Side-chain swaps in a nanobody against a Nocardioides ANTAR domain protein

A helical tyrosine, touched by both CDR1 and CDR3 of the starting nanobody, marks the binding site on this ANTAR domain-containing protein from Nocardioides. Around it lie an arginine, a stretch of nonpolar helix surface and a tryptophan-bearing loop. All structures and binding outcomes described here come from computational prediction, not from measurement.

Target sequence: MSGTPPPPGGPAEPTDALRDEVAHLHEAVRSQRDIGMAIGLLSARYSCSTEQAWRTMLRVSQDSNTKVRTVARILVATHDGSADAADAAVLATFVDHLPPSGWPTGPWTEEDLAP

Starting nanobody sequence: QLQLQESGPGLVKPSETLSLTCTVSGGSITTGFYFWSWIRQPPGKGLEWIGHIFGGLVTKYNPSLENRVTISVDTSKNQFSLKLSSVTAADTAVYYCAREILRGDGRLLIDYRGQGTLVTVSS

A model of the two together, with the target as the first chain:
Amino acid sequence: MSGTPPPPGGPAEPTDALRDEVAHLHEAVRSQRDIGMAIGLLSARYSCSTEQAWRTMLRVSQDSNTKVRTVARILVATHDGSADAADAAVLATFVDHLPPSGWPTGPWTEEDLAP
Amino acid sequence: QLQLQESGPGLVKPSETLSLTCTVSGGSITTGFYFWSWIRQPPGKGLEWIGHIFGGLVTKYNPSLENRVTISVDTSKNQFSLKLSSVTAADTAVYYCAREILRGDGRLLIDYRGQGTLVTVSS
């Protein structure tokens, strides 16, 4: 039962191409989960439809030159409290796409400050 | 229940930096889609929005103050802070920290705030 060692990448083990394919598939799954989670978080927080949340994410992606999957990851991370300083520009773009934030339309009153 | 409490010196000399800290209990400053803000009310005057921070990273400041204002977070202490540099007597006010929410009508509204702390700028 003497034999030469099997060639590298024999059929009993995954090849480097298969390992790369599995890695790409895992990344795609993670991206889809992040997109779905981000849509749900936005829809619930801002009381908008999931379609409206999706359109907002697409606009942020366009205006920040960032893939929508990366926008989704950043929004999920922000909700979870793990946002990275490198993500600040995307988050600034997201804040710009919320309804206009700014000074209240009238002066704030003591009622606006009451719990 | 979420509670906010301002702390810091009540007396600041002109030209120095006013520094206040808001301690948040009963909730996290780093989670959710909330804005954490500072506002003030000078004696006998209306409320003035100073600025806020979102996601611990994105700041926005009142344009009239923006050259002098820094808002930051300390996530380990669940605190956010205000620094206002080069103060004058015009900066004497009651300072409040608050959480802002975005309403469905597009307005930012305060849903929780501290009791306020008087800061006097005087020699």

Residues are numbered sequentially along each chain, not by an antibody scheme. Each round makes one swap in the working design, meaning the best binder so far, and is judged against it.

Round 1 makes F33E in CDR1, where the phenylalanine rests against target L41, L42, R45, Y46, L75, T78 and H79. The variant ranks far lower and is dropped. It cannot be placed reliably on the target, so its contacts are unknown. The likely cost is putting a carboxylate into a largely nonpolar pocket, for which the nearby arginine apparently cannot compensate.

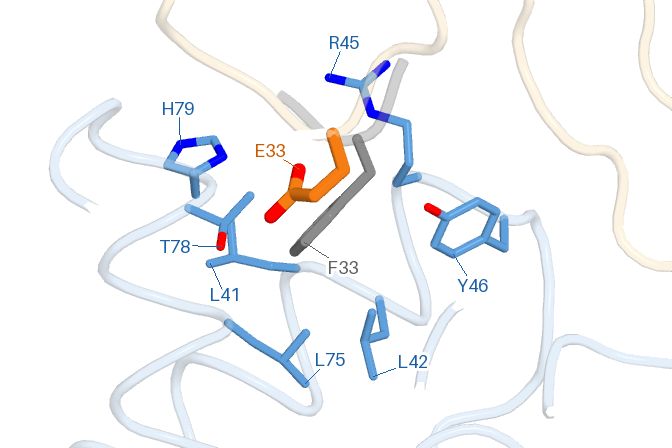
Binder swap F33E, with the old side chain in gray, the new one in orange, and target residues including L42, R45, Y46 and H79 in blue. Each close-up shows one of several predicted models, with close polar atoms joined by dashes; the text follows the consensus of the predictions, so the two can differ.

Round 2 tests G106Y in CDR3, at a glycine that only grazes target P99. Predicted binding is about the same, and the swap is not kept. The tyrosine lies against target C48 and P99, and binder G104 gains a backbone hydrogen bond with target Y46, while binder R113 leaves target L113. Added contact does not necessarily make a better design.

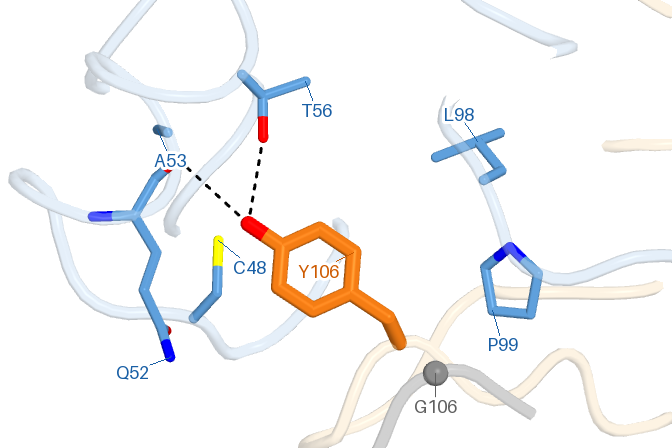
G106Y near target C48, Q52, L98 and P99, with the old binder laid onto the new pose.

In round 3, T30S removes a methyl group from a CDR1 residue that brushes target T78 and G81. The two designs rank about level, so threonine stays. The serine forms a backbone hydrogen bond with target G81, binder G106 forms one with target G102, and binder L57 reaches target A88. The methyl group probably matters little at this edge of the site.

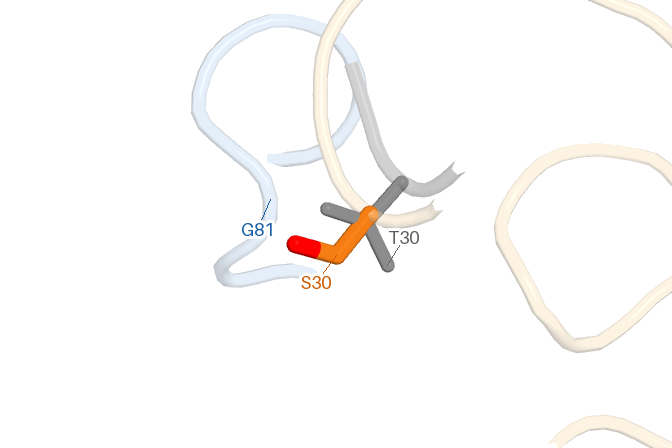
T30S beside target G81.

Round 4 makes L109V in CDR3, where the leucine has only glancing contact with target D112. The variant is comparable by the score and is set aside. Valine is just as marginal to the interface, which likely explains the indifference, although binder R113 loses its contact with target L113.

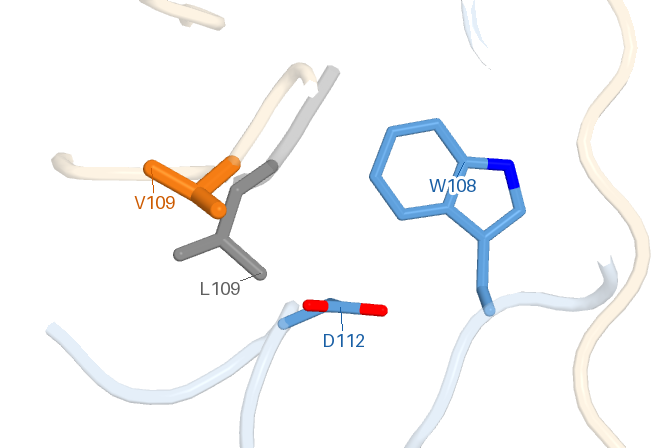
L109V with target W108 and D112.

Round 5 introduces K60Y in CDR2, replacing a lysine that has no consistent target partner at this stage. The ranking hardly moves, and lysine is retained. The tyrosine meets target V95, and contacts shift elsewhere: binder G32, L47 and W49 gain target T78, T109 and P104, respectively, while binder F33, F35 and F54 lose target L41, L98 and T78. The gains and losses may cancel.

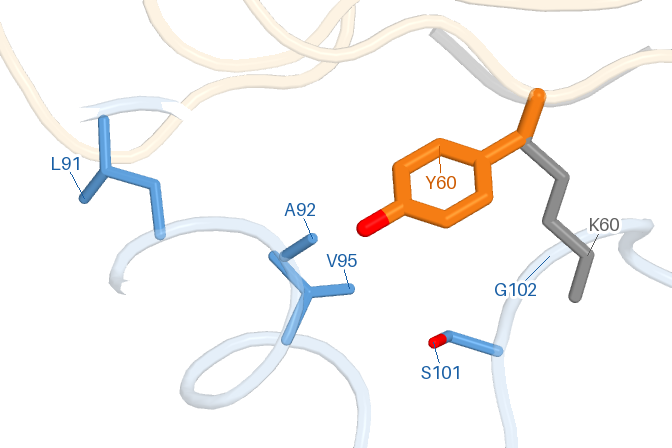
K60Y near target L91, A92, V95 and S101.

Round 6 tests V58A in CDR2, where the valine sits against L91, A92 and V95 on a target helix. The swap is predicted to impair binding and is discarded. No dependable arrangement of the complex emerges. Alanine lacks both of valine's methyl branches and is probably too small to cover this hydrophobic patch.

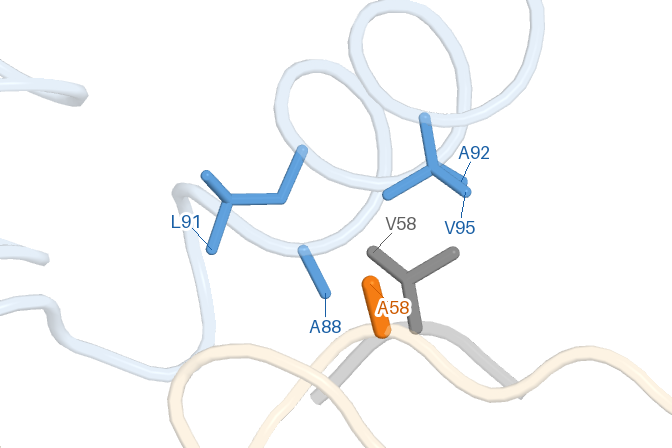
V58A facing target A88, L91, A92 and V95.

Round 7 makes F33L, at the binder ring lodged among target L41, L42, R45, Y46, L75, T78 and H79. This variant ranks higher and becomes the working design. Leucine keeps the packing against target T78 and H79 only, but its backbone hydrogen-bonds to target Y46. The backbones of binder G32 and L47 gain hydrogen bonds to target R45 and W108, respectively, and binder F35 reaches target Y46, while binder R113 leaves target L113. A smaller side chain may let CDR1 settle more favorably, provided that, unlike glutamate, it is nonpolar.

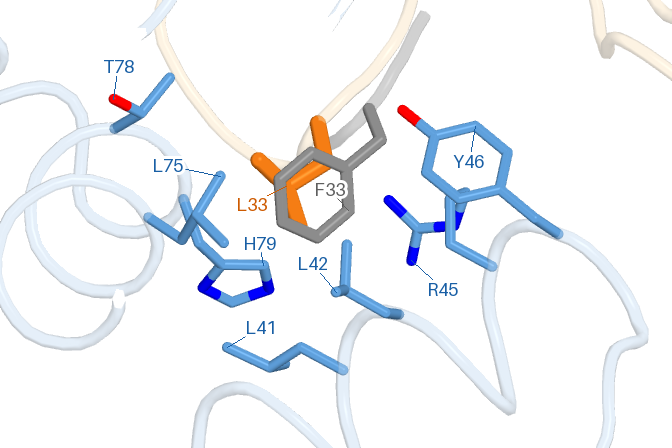
F33L among target L42, R45, Y46, T78 and H79.

In round 8, Y34L replaces a CDR1 tyrosine that both lies against target R45 and hydrogen-bonds to it. The predicted stability of the complex is essentially unchanged, and tyrosine stays. Leucine keeps the packing without the hydrogen bond. The bonds from binder L33 to target Y46 and from binder L47 to target W108 also disappear, suggesting that neither is essential to the benefit of F33L.

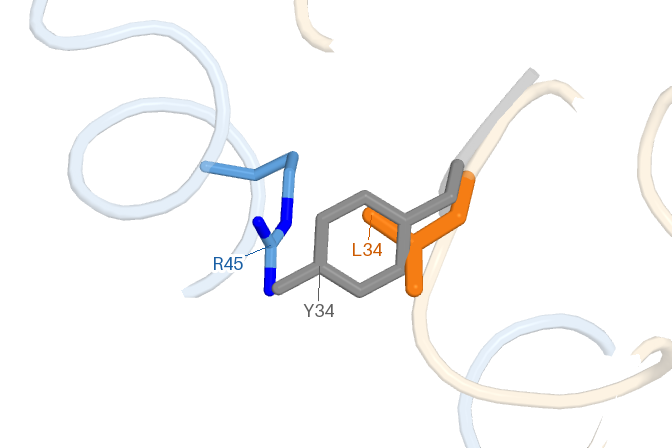
Y34L beside target R45.

Round 9 tries G106Y in the design carrying F33L, where the binder glycine skims target P100, S101 and G102. It ranks about the same and is not adopted. The ring lies on target P99 and P100, and binder L108 and R113 pick up target S101 and L113. Binder F35, L47 and L57, however, lose interactions with target Y46, W108 and A85, respectively. In both backgrounds, tyrosine here seems to redistribute contacts without net benefit.

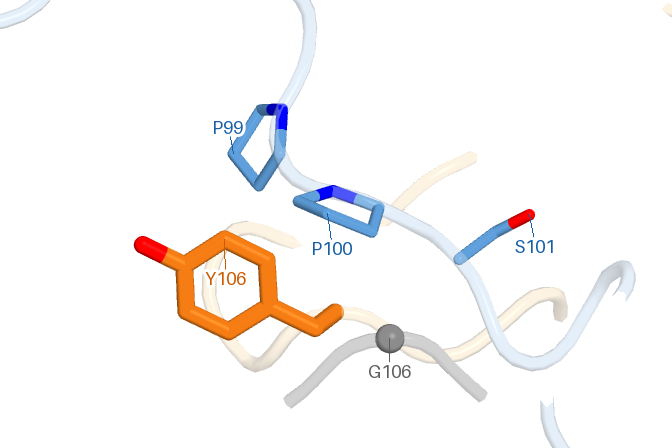
G106Y with target P99, P100 and S101.

Round 10 makes Y34I, at the binder tyrosine that packs and hydrogen-bonds with target R45. The result is neither superior nor inferior by the score, so the working design stands. Isoleucine scarcely reaches the arginine, whose hydrogen bond to the binder backbone moves from G32 to L33. Close side-chain contact from binder position 34 appears dispensable.

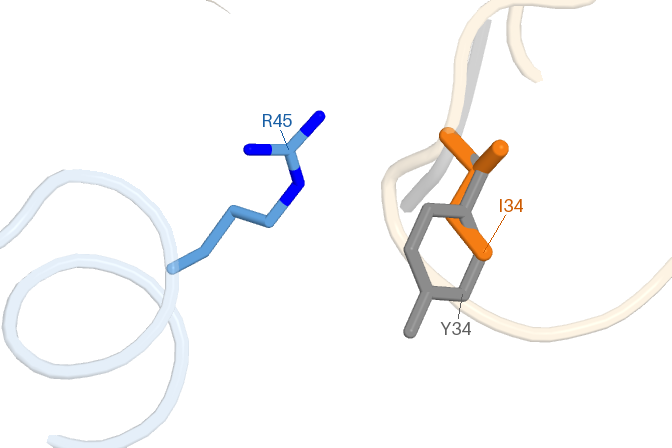
Y34I beside target R45.

Round 11 places V58E in CDR2, at the valine covering target L91, A92 and V95. The swap is predicted to destabilize the complex severely and is rejected. The binder's position is too uncertain to assign contacts. Glutamate would probably have to shed water against side chains that offer its charge no partner.

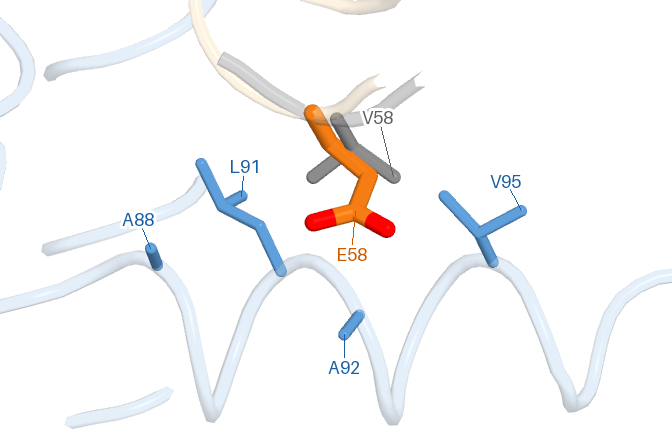
V58E facing target A88, L91, A92 and V95.

Round 12 tests V58M at the same contact with target L91, A92 and V95. The variant is far inferior by the score, and valine remains. Again the model gives no trustworthy placement. Methionine is nonpolar but long and flexible, so hydrophobicity alone seems insufficient. Taken with alanine and glutamate, it points to a snug space suited to valine's compact, branched shape.

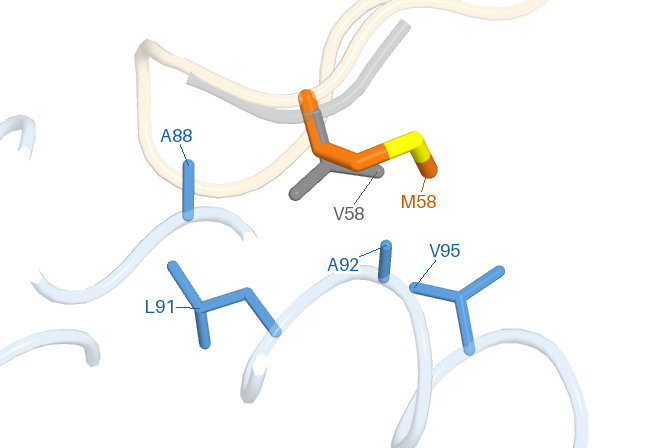
V58M facing target A88, L91, A92 and V95.

In round 13, L108V shortens a CDR3 side chain that rests on target P104 and W108. The swap is predicted to improve binding and is carried forward. Valine touches the same residues. Elsewhere, binder R103 gains contact with target S47, and binder R107 loses a salt bridge with target D112. A shorter side chain may fit the target loop more easily, but the contacts do not clearly explain the gain.

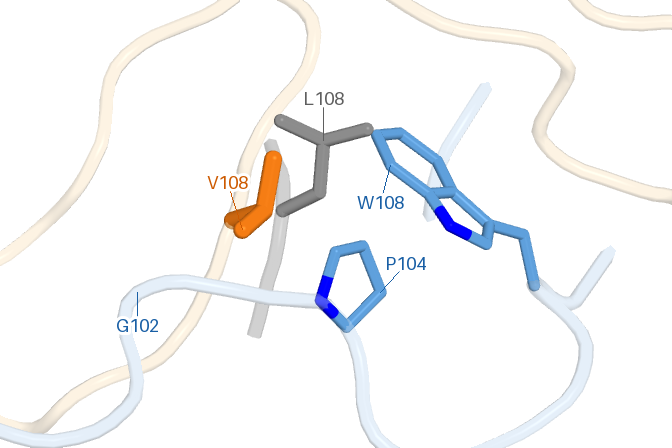
L108V near target G102, P104 and W108.

Round 14 makes Y34R, where the binder tyrosine still leans on target R45 and hydrogen-bonds to it. The variant ranks level with the working design and is not kept. The new arginine lies against target R45 despite their like charges, and binder R103 loses target S47. Tolerance of leucine, isoleucine and arginine suggests a partly exposed position, where water could screen the repulsion.

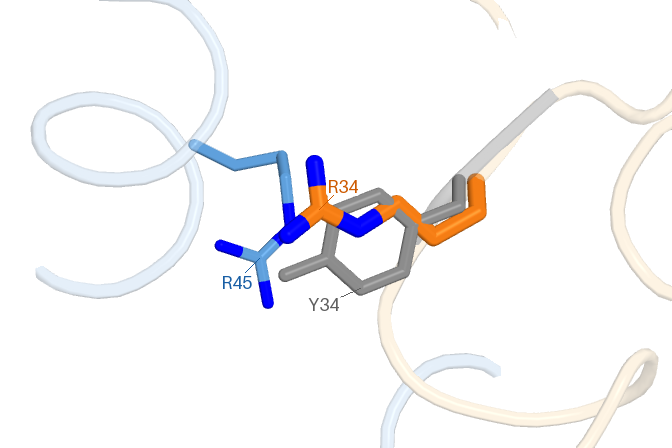
Y34R beside target R45.

Round 15 tests I101L in CDR3, at an isoleucine just within reach of target R45. Predicted binding shows little change, and isoleucine stays. Leucine makes no persistent target contact, and binder R103 again parts from target S47. The branching of so peripheral a side chain probably has little bearing on the interface.

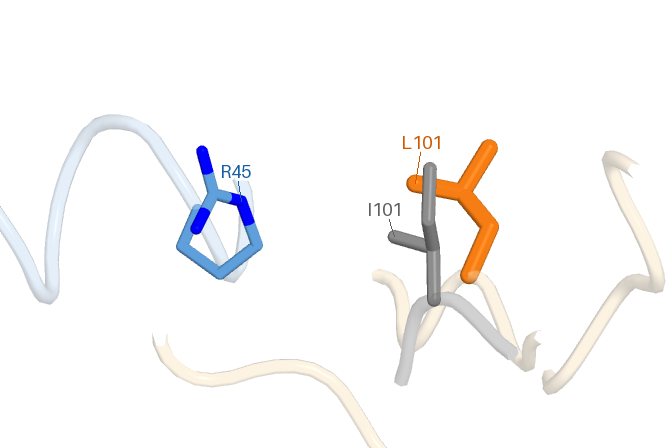
I101L near target R45.

Round 16 introduces G104M in CDR3, where the glycine forms a backbone-to-backbone hydrogen bond with target Y46. The variant is superior by the score and becomes the working design. Methionine preserves that bond and lays its side chain against target Y46, C48, Q52 and L98. The likely benefit is that it covers additional, largely nonpolar surface from an already anchored backbone, without displacing other contacts.

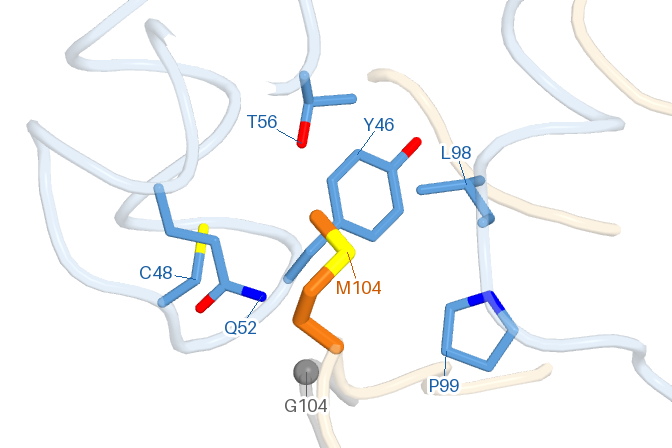
G104M among target Y46, C48, Q52 and L98.

Round 17 makes R103Y in CDR3, replacing an arginine that touches target S47 and hydrogen-bonds to it. The ranking is about the same, and arginine is retained. Tyrosine keeps the contact but not the hydrogen bond, which suggests that the bond contributes little.

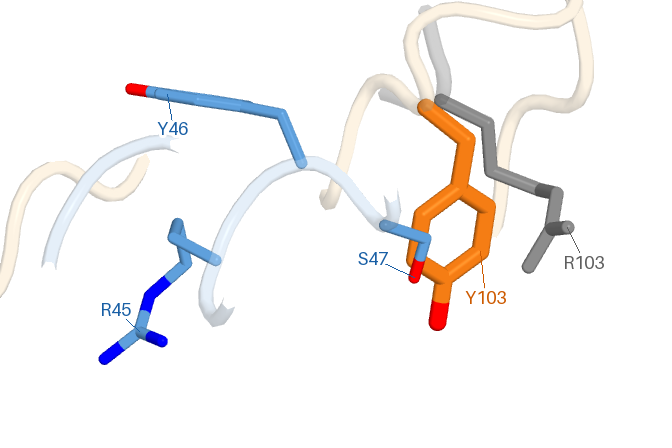
R103Y with target R45, Y46 and S47.

The best design overall is F33L + L108V + G104M. It ranks far higher than the start, and its interface is predicted with confidence.

Final nanobody sequence: QLQLQESGPGLVKPSETLSLTCTVSGGSITTGLYFWSWIRQPPGKGLEWIGHIFGGLVTKYNPSLENRVTISVDTSKNQFSLKLSSVTAADTAVYYCAREILRMDGRVLIDYRGQGTLVTVSS

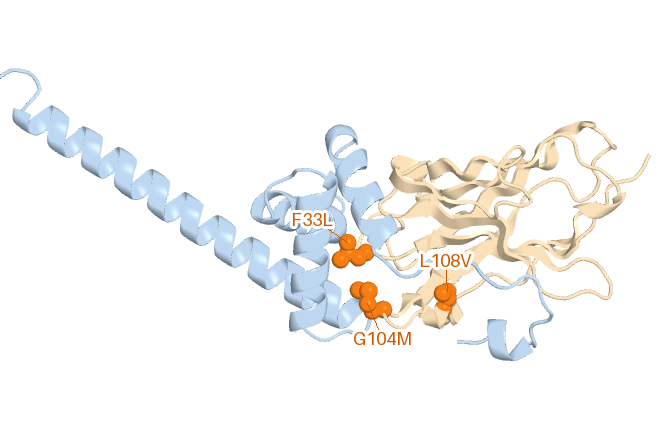
The whole final complex, with the target in pale blue, the binder in pale orange and the side chains of F33L + L108V + G104M as orange spheres.

The predictions favor a binder that meets this target with nonpolar side chains of well-matched size, supported by backbone hydrogen bonds. Around target Y46, they favor leucine at binder position 33, against target T78 and H79, and methionine at binder position 104, reaching target C48, Q52 and L98. Valine is the best residue tried at binder position 58, against target L91, A92 and V95. It is also preferred to leucine at binder position 108, which touches target W103 in the final model.

Other modelled contacts were not tested in their final form. Binder F35, F54 and L102 cover the target's nonpolar stretch from F94 to P99, the binder's framework residues I39, L47 and W49 meet the loop bearing target W103 and W108, and binder K60 forms a salt bridge with target D96.

The predictions argue against glutamate at binder positions 33 and 58, and against either shrinking or lengthening the valine at 58. The swaps tried at binder positions 30, 34, 60, 101, 103, 106 and 109 are tolerated but bring no clear predicted gain, even when they add contacts.